A lone tyrosine is the only aromatic residue at this site on the tellurite resistance protein TerB. It sits in a helical stretch with a methionine and an isoleucine, amid many acidic side chains from both helix and loops.

Target sequence: MEDTDLVASLIPAIEQQLESPETPFVKKTYERLMKDEETDEEDVLYMMAICLADESNRMFIDKRDFDIARYKELLDALPEIPQG

The binder is a nanobody (VHH) that starts as: QVQLQESGGGLVQAGGSLRLSCAASGRISSFARMGWYRQAPGKEREFVATIILGRRTEYADSVKGRFTISRDNAKNTVYLQMNSLKPEDTAVYYCAAGTRSISPSRNQEPDGWDYWGQGTQVTVSS

Backbone model:
Amino acid sequence: MEDTDLVASLIPAIEQQLESPETPFVKKTYERLMKDEETDEEDVLYMMAICLADESNRMFIDKRDFDIARYKELLDALPEIPQG
Amino acid sequence: QVQLQESGGGLVQAGGSLRLSCAASGRISSFARMGWYRQAPGKEREFVATIILGRRTEYADSVKGRFTISRDNAKNTVYLQMNSLKPEDTAVYYCAAGTRSISPSRNQEPDGWDYWGQGTQVTVSS
Repeated sequence: MEDTDLVASLIPAIEQQLESPETPFVKKTYERLMKDEETDEEDVLYMMAICLADESNRMFIDKRDFDIARYKELLDALPEIPQG
Repeated sequence: QVQLQESGGGLVQAGGSLRLSCAASGRISSFARMGWYRQAPGKEREFVATIILGRRTEYADSVKGRFTISRDNAKNTVYLQMNSLKPEDTAVYYCAAGTRSISPSRNQEPDGWDYWGQGTQVTVSS
């Protein structure tokens, strides 16, 4: 990878969450977005990674624990992406 | 509400280059898609290029290898670098923005875009 695409680096974490029984809302979001047969899976995964990056960055900025409820809210709003 | 403003059009000889700019009043990183369309006199508006999520690019076959779309978040601007211009590239070029990422076939359809600029004329003389 020639650029510093930190969002793309989180895609493996999204993929792990898709298979985890502890984060069922992640798989539900993925399935919701993929119902549109015209939607590109790579774009879906990238948008979900944007949400993960946003909450991860917010926890550092605000010096708090990862907020699962906020993460779910960001995912529920997709395909509208977070402001960053 | 978002406003898009194109610039950089003009008259150029065949084989030449131009770079179009599209400045947005809102934050462009909030759009899943930014793109360029063009319309020649008497023709339908046609897809030229799109950049999706700031990274994935798609081009009309007629411009592949000659045109490059890019996005600069710091300048809040999308560019279209047009090289090896041909007289058939003559058209008004429009910038567009969309809030949703969609499939490649849908990215080429004009009815899926939320905002449009006013256009900038590109004229390529032979």

Numbering runs sequentially along each chain, without an antibody scheme. Nothing here is tested at the bench: every structure and every change in binding is computed. Each variant makes one substitution in the parent, the best design so far.

## Variant 1: R100S

The starting nanobody has no reliable placement on TerB, so its CDR3 residue R100 has no assignable contacts. What does serine do here?

Prediction: Computed binding goes up, and this variant becomes the parent. S100 lightly brushes target P79 and E80. With so little direct contact, the gain probably comes from removing an awkwardly large side chain.

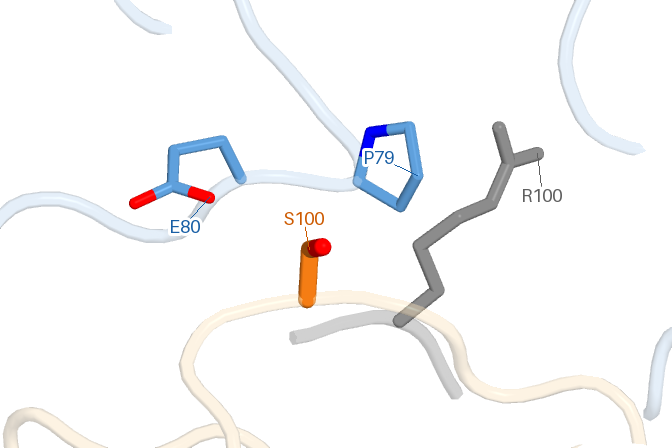
R100S, with the old side chain gray, the new one orange, and target P79 and E80 blue. Each close-up shows one of several predicted models, with close polar atoms joined by dashes; the text counts only contacts that most of the models share.

## Variant 2: E109I

Binder E109, in CDR3, makes no lasting contact with TerB. Does trading its charge for hydrophobic isoleucine matter?

Prediction: Computed binding is essentially unchanged, and the parent stays. I109 finds no steady partner either, suggesting that this position lies outside the interface.

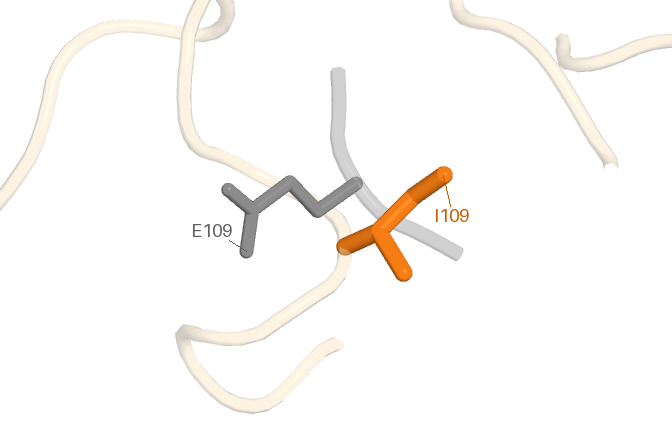
E109I, with no target residue near enough to draw.

## Variant 3: R55G

In CDR2, R55 forms a salt bridge with target E42 and rests against target Y46. What follows when glycine removes the side chain?

Prediction: Computed binding goes down sharply, and the nanobody can no longer be placed with confidence. Arginine offers both a positive charge for the acid and a broad surface for the ring, and losing these is the likely cause.

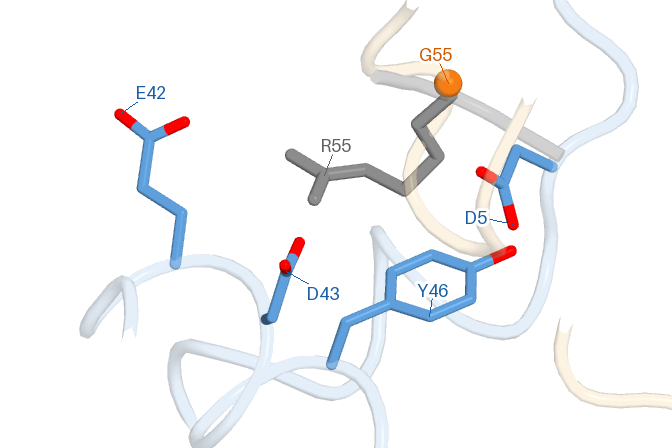
R55G laid onto the parent's pose, near target E42, D43 and Y46.

## Variant 4: R55V

Valine offers a short, branched hydrocarbon. How does it fare in place of binder R55, against target E42 and Y46?

Prediction: There is a large drop in computed binding, with no dependable pose. Valine cannot pair with the glutamate and is probably too short to cover the tyrosine.

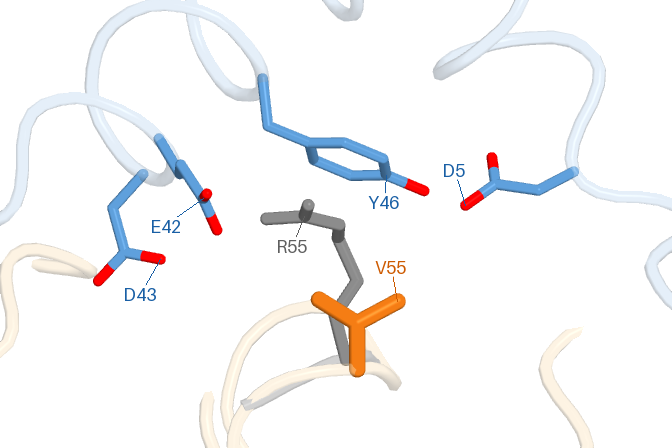
R55V laid onto the parent's pose, beside target E42, D43 and Y46.

## Variant 5: S100F

Binder S100 only grazes target P79 and E80. What happens with a phenylalanine ring in its place?

Prediction: Computed binding goes down and the placement becomes uncertain, so serine stays. Both arginine and phenylalanine trail serine here, which suggests limited room.

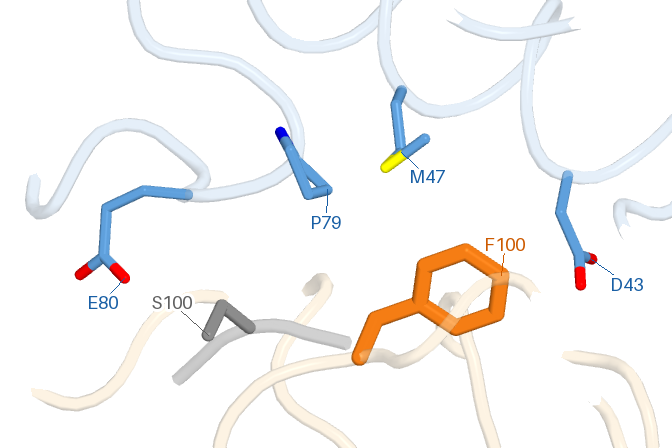
S100F laid onto the parent's pose, with target D43, M47, P79 and E80.

## Variant 6: R56N

R56, in CDR2, lies against target D40 and forms salt bridges with it and with target D43. Can polar asparagine do the same job?

Prediction: Computed binding falls steeply, and no clear pose emerges. A short, neutral amide can donate hydrogen bonds, but it probably lacks the reach and charge to hold both carboxylates.

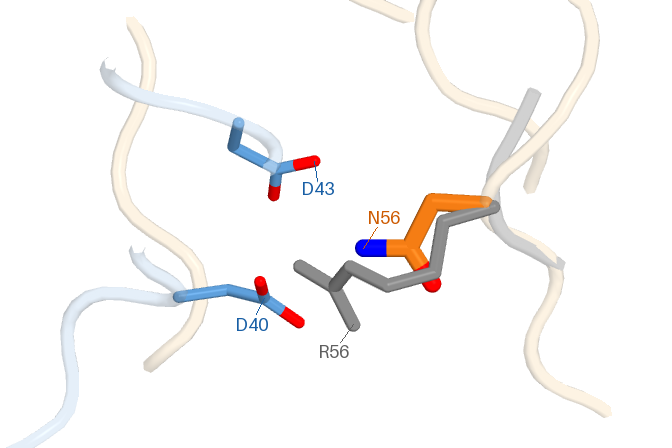
R56N laid onto the parent's pose, near target D40 and D43.

## Variant 7: I52N

I52, also in CDR2, makes only glancing contact with target D43. What is the effect of asparagine, similar in size but polar?

Prediction: The substitution sends computed binding down and leaves the pose unresolved. So faint a contact does not explain the loss; isoleucine may help support the shape of its own loop.

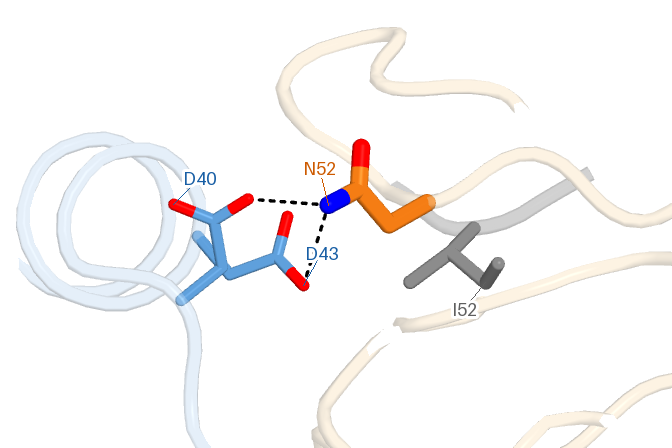
I52N beside target D40 and D43.

## Variant 8: L53M

CDR2 residue L53 nestles against target D43, Y46 and M47. How does the longer, more flexible methionine compare?

Prediction: Computed binding goes down. M53 keeps those partners and also reaches target I50, so lost contacts are not the explanation. Leucine's compact branch may simply match the helix surface better.

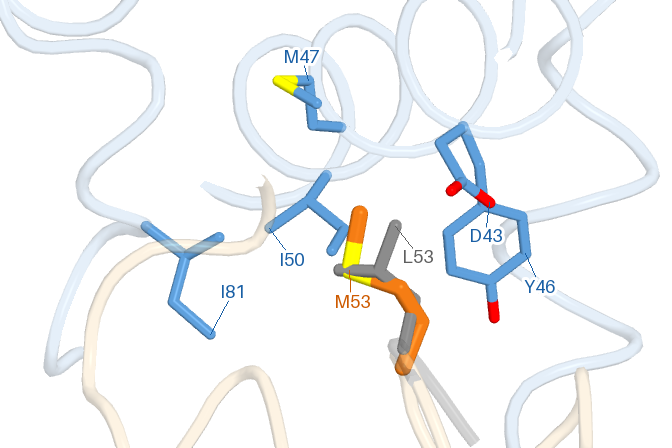
L53M among target D43, Y46, M47, I50 and I81.

## Variant 9: T99S

T99, in CDR3, hydrogen-bonds to target E80. Serine keeps the hydroxyl and omits the methyl group. What is the result?

Prediction: Computed binding declines, and the variant has no well-defined placement. A hydroxyl alone seems insufficient, perhaps because threonine's branching steadies the local conformation.

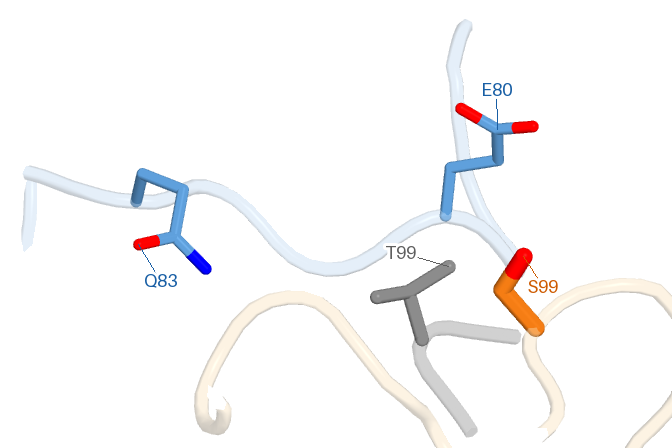
T99S near target E80 and Q83.

## Variant 10: P104N

P104, in CDR3, just skims target E38. What comes of exchanging its rigid ring for asparagine?

Prediction: Computed binding holds about level, and the parent is kept. N104 brushes target E38, D40 and D43, while binder L53 loses its packing against target M47. These changes appear either minor or mutually offsetting.

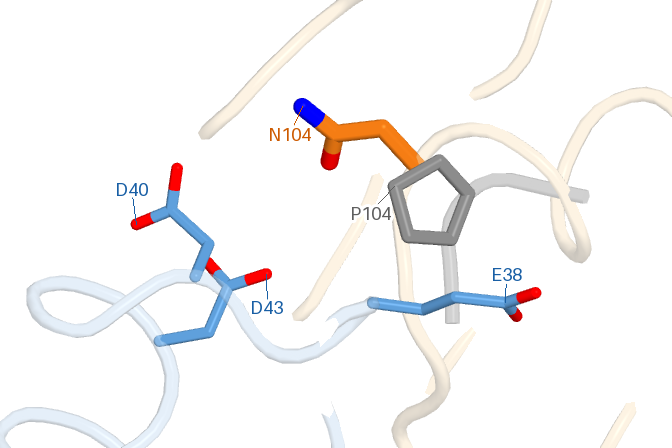
P104N with target E38, D40 and D43.

## Variant 11: R55N

Binder R55 pairs with target E42 and leans on target Y46. Can a neutral hydrogen-bond donor, asparagine, stand in?

Prediction: Computed binding goes far down, with no trustworthy pose. Glycine, valine and asparagine all fall well short, pointing to a need for arginine's combination of length and charge.

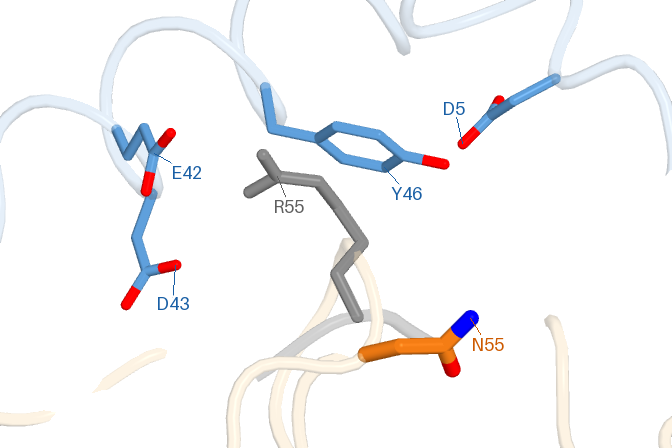
R55N near target E42, D43 and Y46.

## Variant 12: S30R

S30, in CDR1, hydrogen-bonds through its backbone to target Q83. What does a long arginine side chain change?

Prediction: Computed binding rises, and S30R joins R100S in the parent. R30 keeps the backbone bond, lies along target I81 and Q83, and hydrogen-bonds to the backbone of target P82. Elsewhere, binder I102 gains packing against target T39 and binder S103 bonds to target D36, while binder T99 loses its bond to target E80. Arginine's reach along the target's terminal loop plausibly drives the gain.

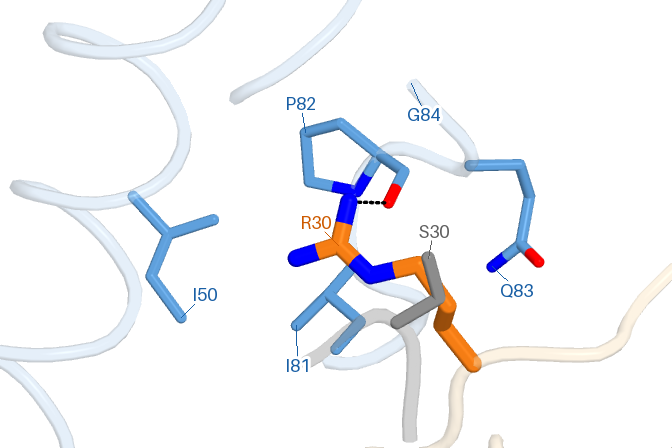
S30R beside target I81, P82 and Q83.

## Variant 13: R56S

Binder R56 bridges target D40 and D43. How does serine's small hydroxyl serve between these acids?

Prediction: A steep fall in computed binding follows, and the pose becomes unreliable. As with asparagine, the likely problem is a short, neutral side chain where the acids favor a long, positive one.

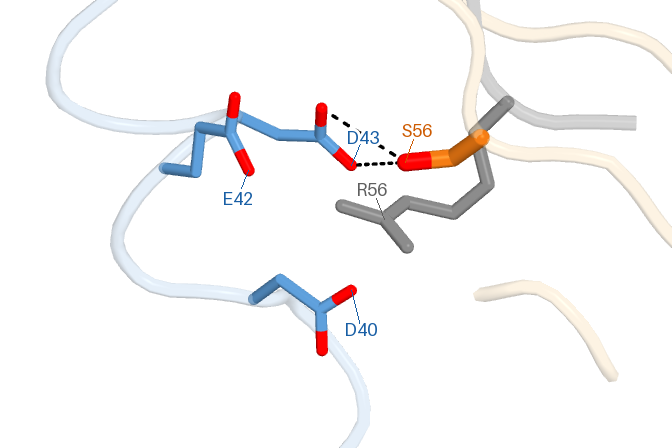
R56S with target D40, E42 and D43.

## Variant 14: R27K

R27, in CDR1, has marginal contact with target E80 and Q83. Does lysine, with the same charge, behave any differently?

Prediction: Computed binding goes down. K27 has no persistent partner, and CDR3 contacts rearrange: binder S100 settles against target P79, but binder I102, S103 and P104 lose contacts with target D43, D36 and E38, respectively. The effect may be indirect, and charge alone seems not to suffice.

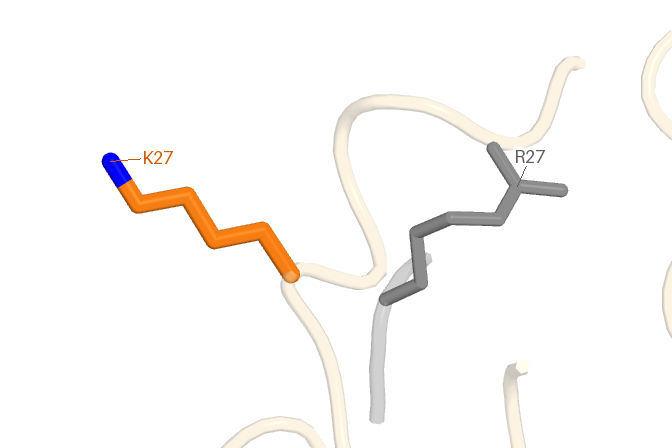
R27K, with the parent laid onto the new pose and no target residue close enough to draw.

## Variant 15: T99L

In the current parent, binder T99 only brushes target P79 and E80. What does the larger, nonpolar leucine bring?

Prediction: Computed binding drops. L99 presses against target E80, and some contacts form elsewhere, but binder S103 and S105 lose hydrogen bonds to target D36 and E38, and binder I102 comes off target D43. Together with the serine result, this suggests that threonine's particular shape helps arrange CDR3.

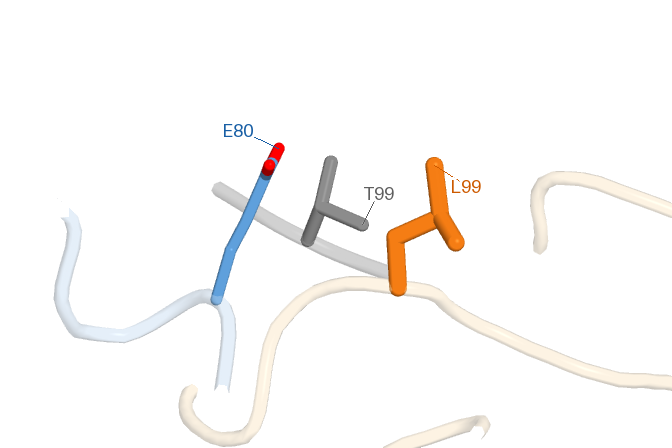
T99L next to target E80.

## Variant 16: R27L

Binder R27 sits at the fringe of target E80 and Q83. What if uncharged leucine takes over?

Prediction: Leucine takes computed binding down and makes no stable contact with TerB. The contacts say little about why, although both leucine and lysine give up arginine's faint touch on the target loop.

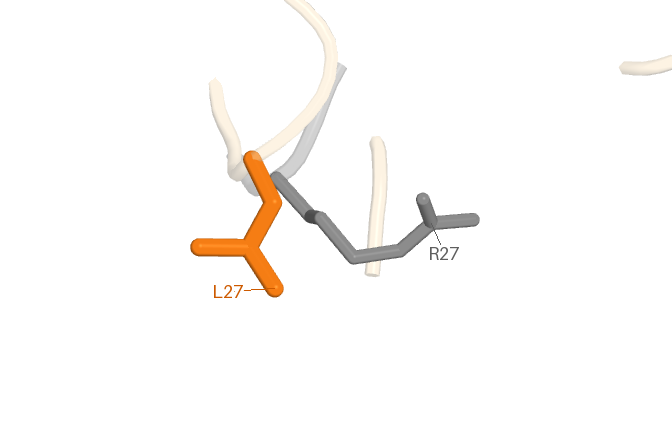
R27L, with the parent laid onto the new pose and no target residue within drawing range.

## Variant 17: L53F

Binder L53 sits against target D43, Y46 and M47. How does this patch respond to aromatic phenylalanine?

Prediction: Computed binding goes down by a wide margin. F53 keeps those contacts and adds target I50 and I81. New hydrogen bonds form elsewhere, but binder S29, R30 and I102 lose contacts with target Q83, I81 and D43, respectively. As with methionine, touching more does not mean fitting better, and the ring may unsettle its neighbors.

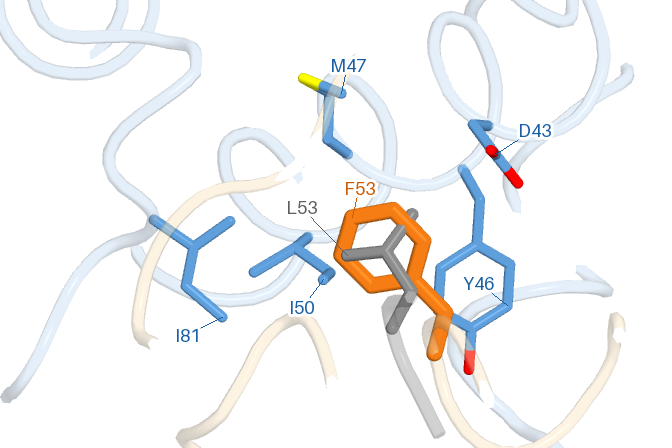
L53F among target D43, Y46, M47, I50 and I81.

## Variant 18: S101Y

S101, in CDR3, scarcely reaches target P79. What happens when it grows into tyrosine?

Prediction: Computed binding goes up, and S101Y is carried forward. The pose shifts, with Y101 lying against target T39, D43 and M47, hydrogen-bonding to D43, and pairing backbone to backbone with target P79. Binder R30, A32 and T99 gain contacts along that target loop, while some others lapse, including R30's packing against target I81. Tyrosine probably suits this mixed patch by offering a ring to the methionine and a hydroxyl to the aspartate.

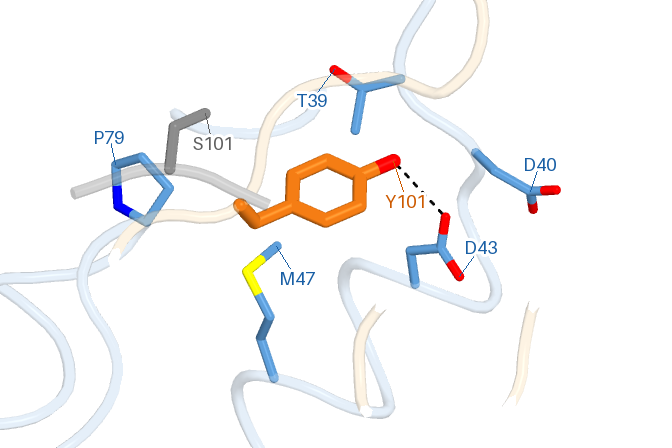
S101Y, with the parent laid onto the new pose, near target T39, D43, M47 and P79.

## Variant 19: R56I

Binder R56 now both packs against and forms salt bridges with target D40 and D43. What does hydrophobic isoleucine do there?

Prediction: Computed binding plunges, so the parent stands. The nanobody shifts, and I56 lies against target I81 instead. All three neutral replacements fare much worse than arginine, suggesting that its salt bridges anchor the pose.

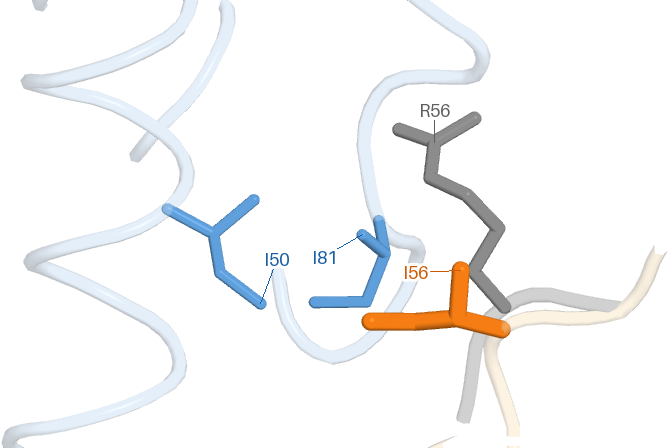
R56I, with the parent laid onto the new pose, near target I50 and I81.

## What the predictions favor

The best design combines S30R, R100S and S101Y. Its computed binding is far above that of the start, although the predicted interface is only moderately confident.

Final sequence: QVQLQESGGGLVQAGGSLRLSCAASGRISRFARMGWYRQAPGKEREFVATIILGRRTEYADSVKGRFTISRDNAKNTVYLQMNSLKPEDTAVYYCAAGTSYISPSRNQEPDGWDYWGQGTQVTVSS

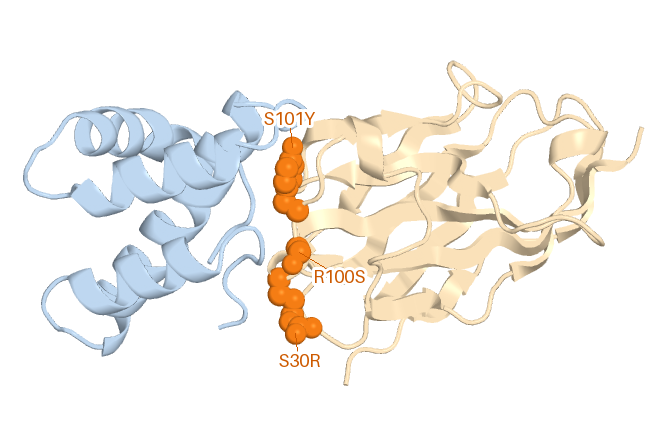
The final complex, with TerB pale blue, the nanobody pale orange, and the side chains that differ from the start as orange spheres.

Above all, the predictions favor long, positive side chains facing TerB's acids. In CDR2, R55 pairs with target E42 and covers target Y46, while R56 bridges target D40 and D43. Beside them, binder position 53 favors leucine against target D43, Y46 and M47.

In CDR3, the preferred pattern is threonine at 99 for target E80 and I81, a small residue at 100, and tyrosine at 101 for target T39, D43 and M47. Binder S103, S105 and R106 also meet target E38, with R106 reaching target D36 too, though no variant tests them. In CDR1, arginine at 30 engages target Q83.

The predictions argue most strongly against neutral replacements at binder positions 55 and 56 and phenylalanine at 53. They also disfavor methionine at 53, bulk at 100, and the replacements tried for binder T99, R27 and I52, even though the latter two hardly touch the target. Extra contacts alone do not raise predicted binding to TerB: charge and shape have to match the patch they face.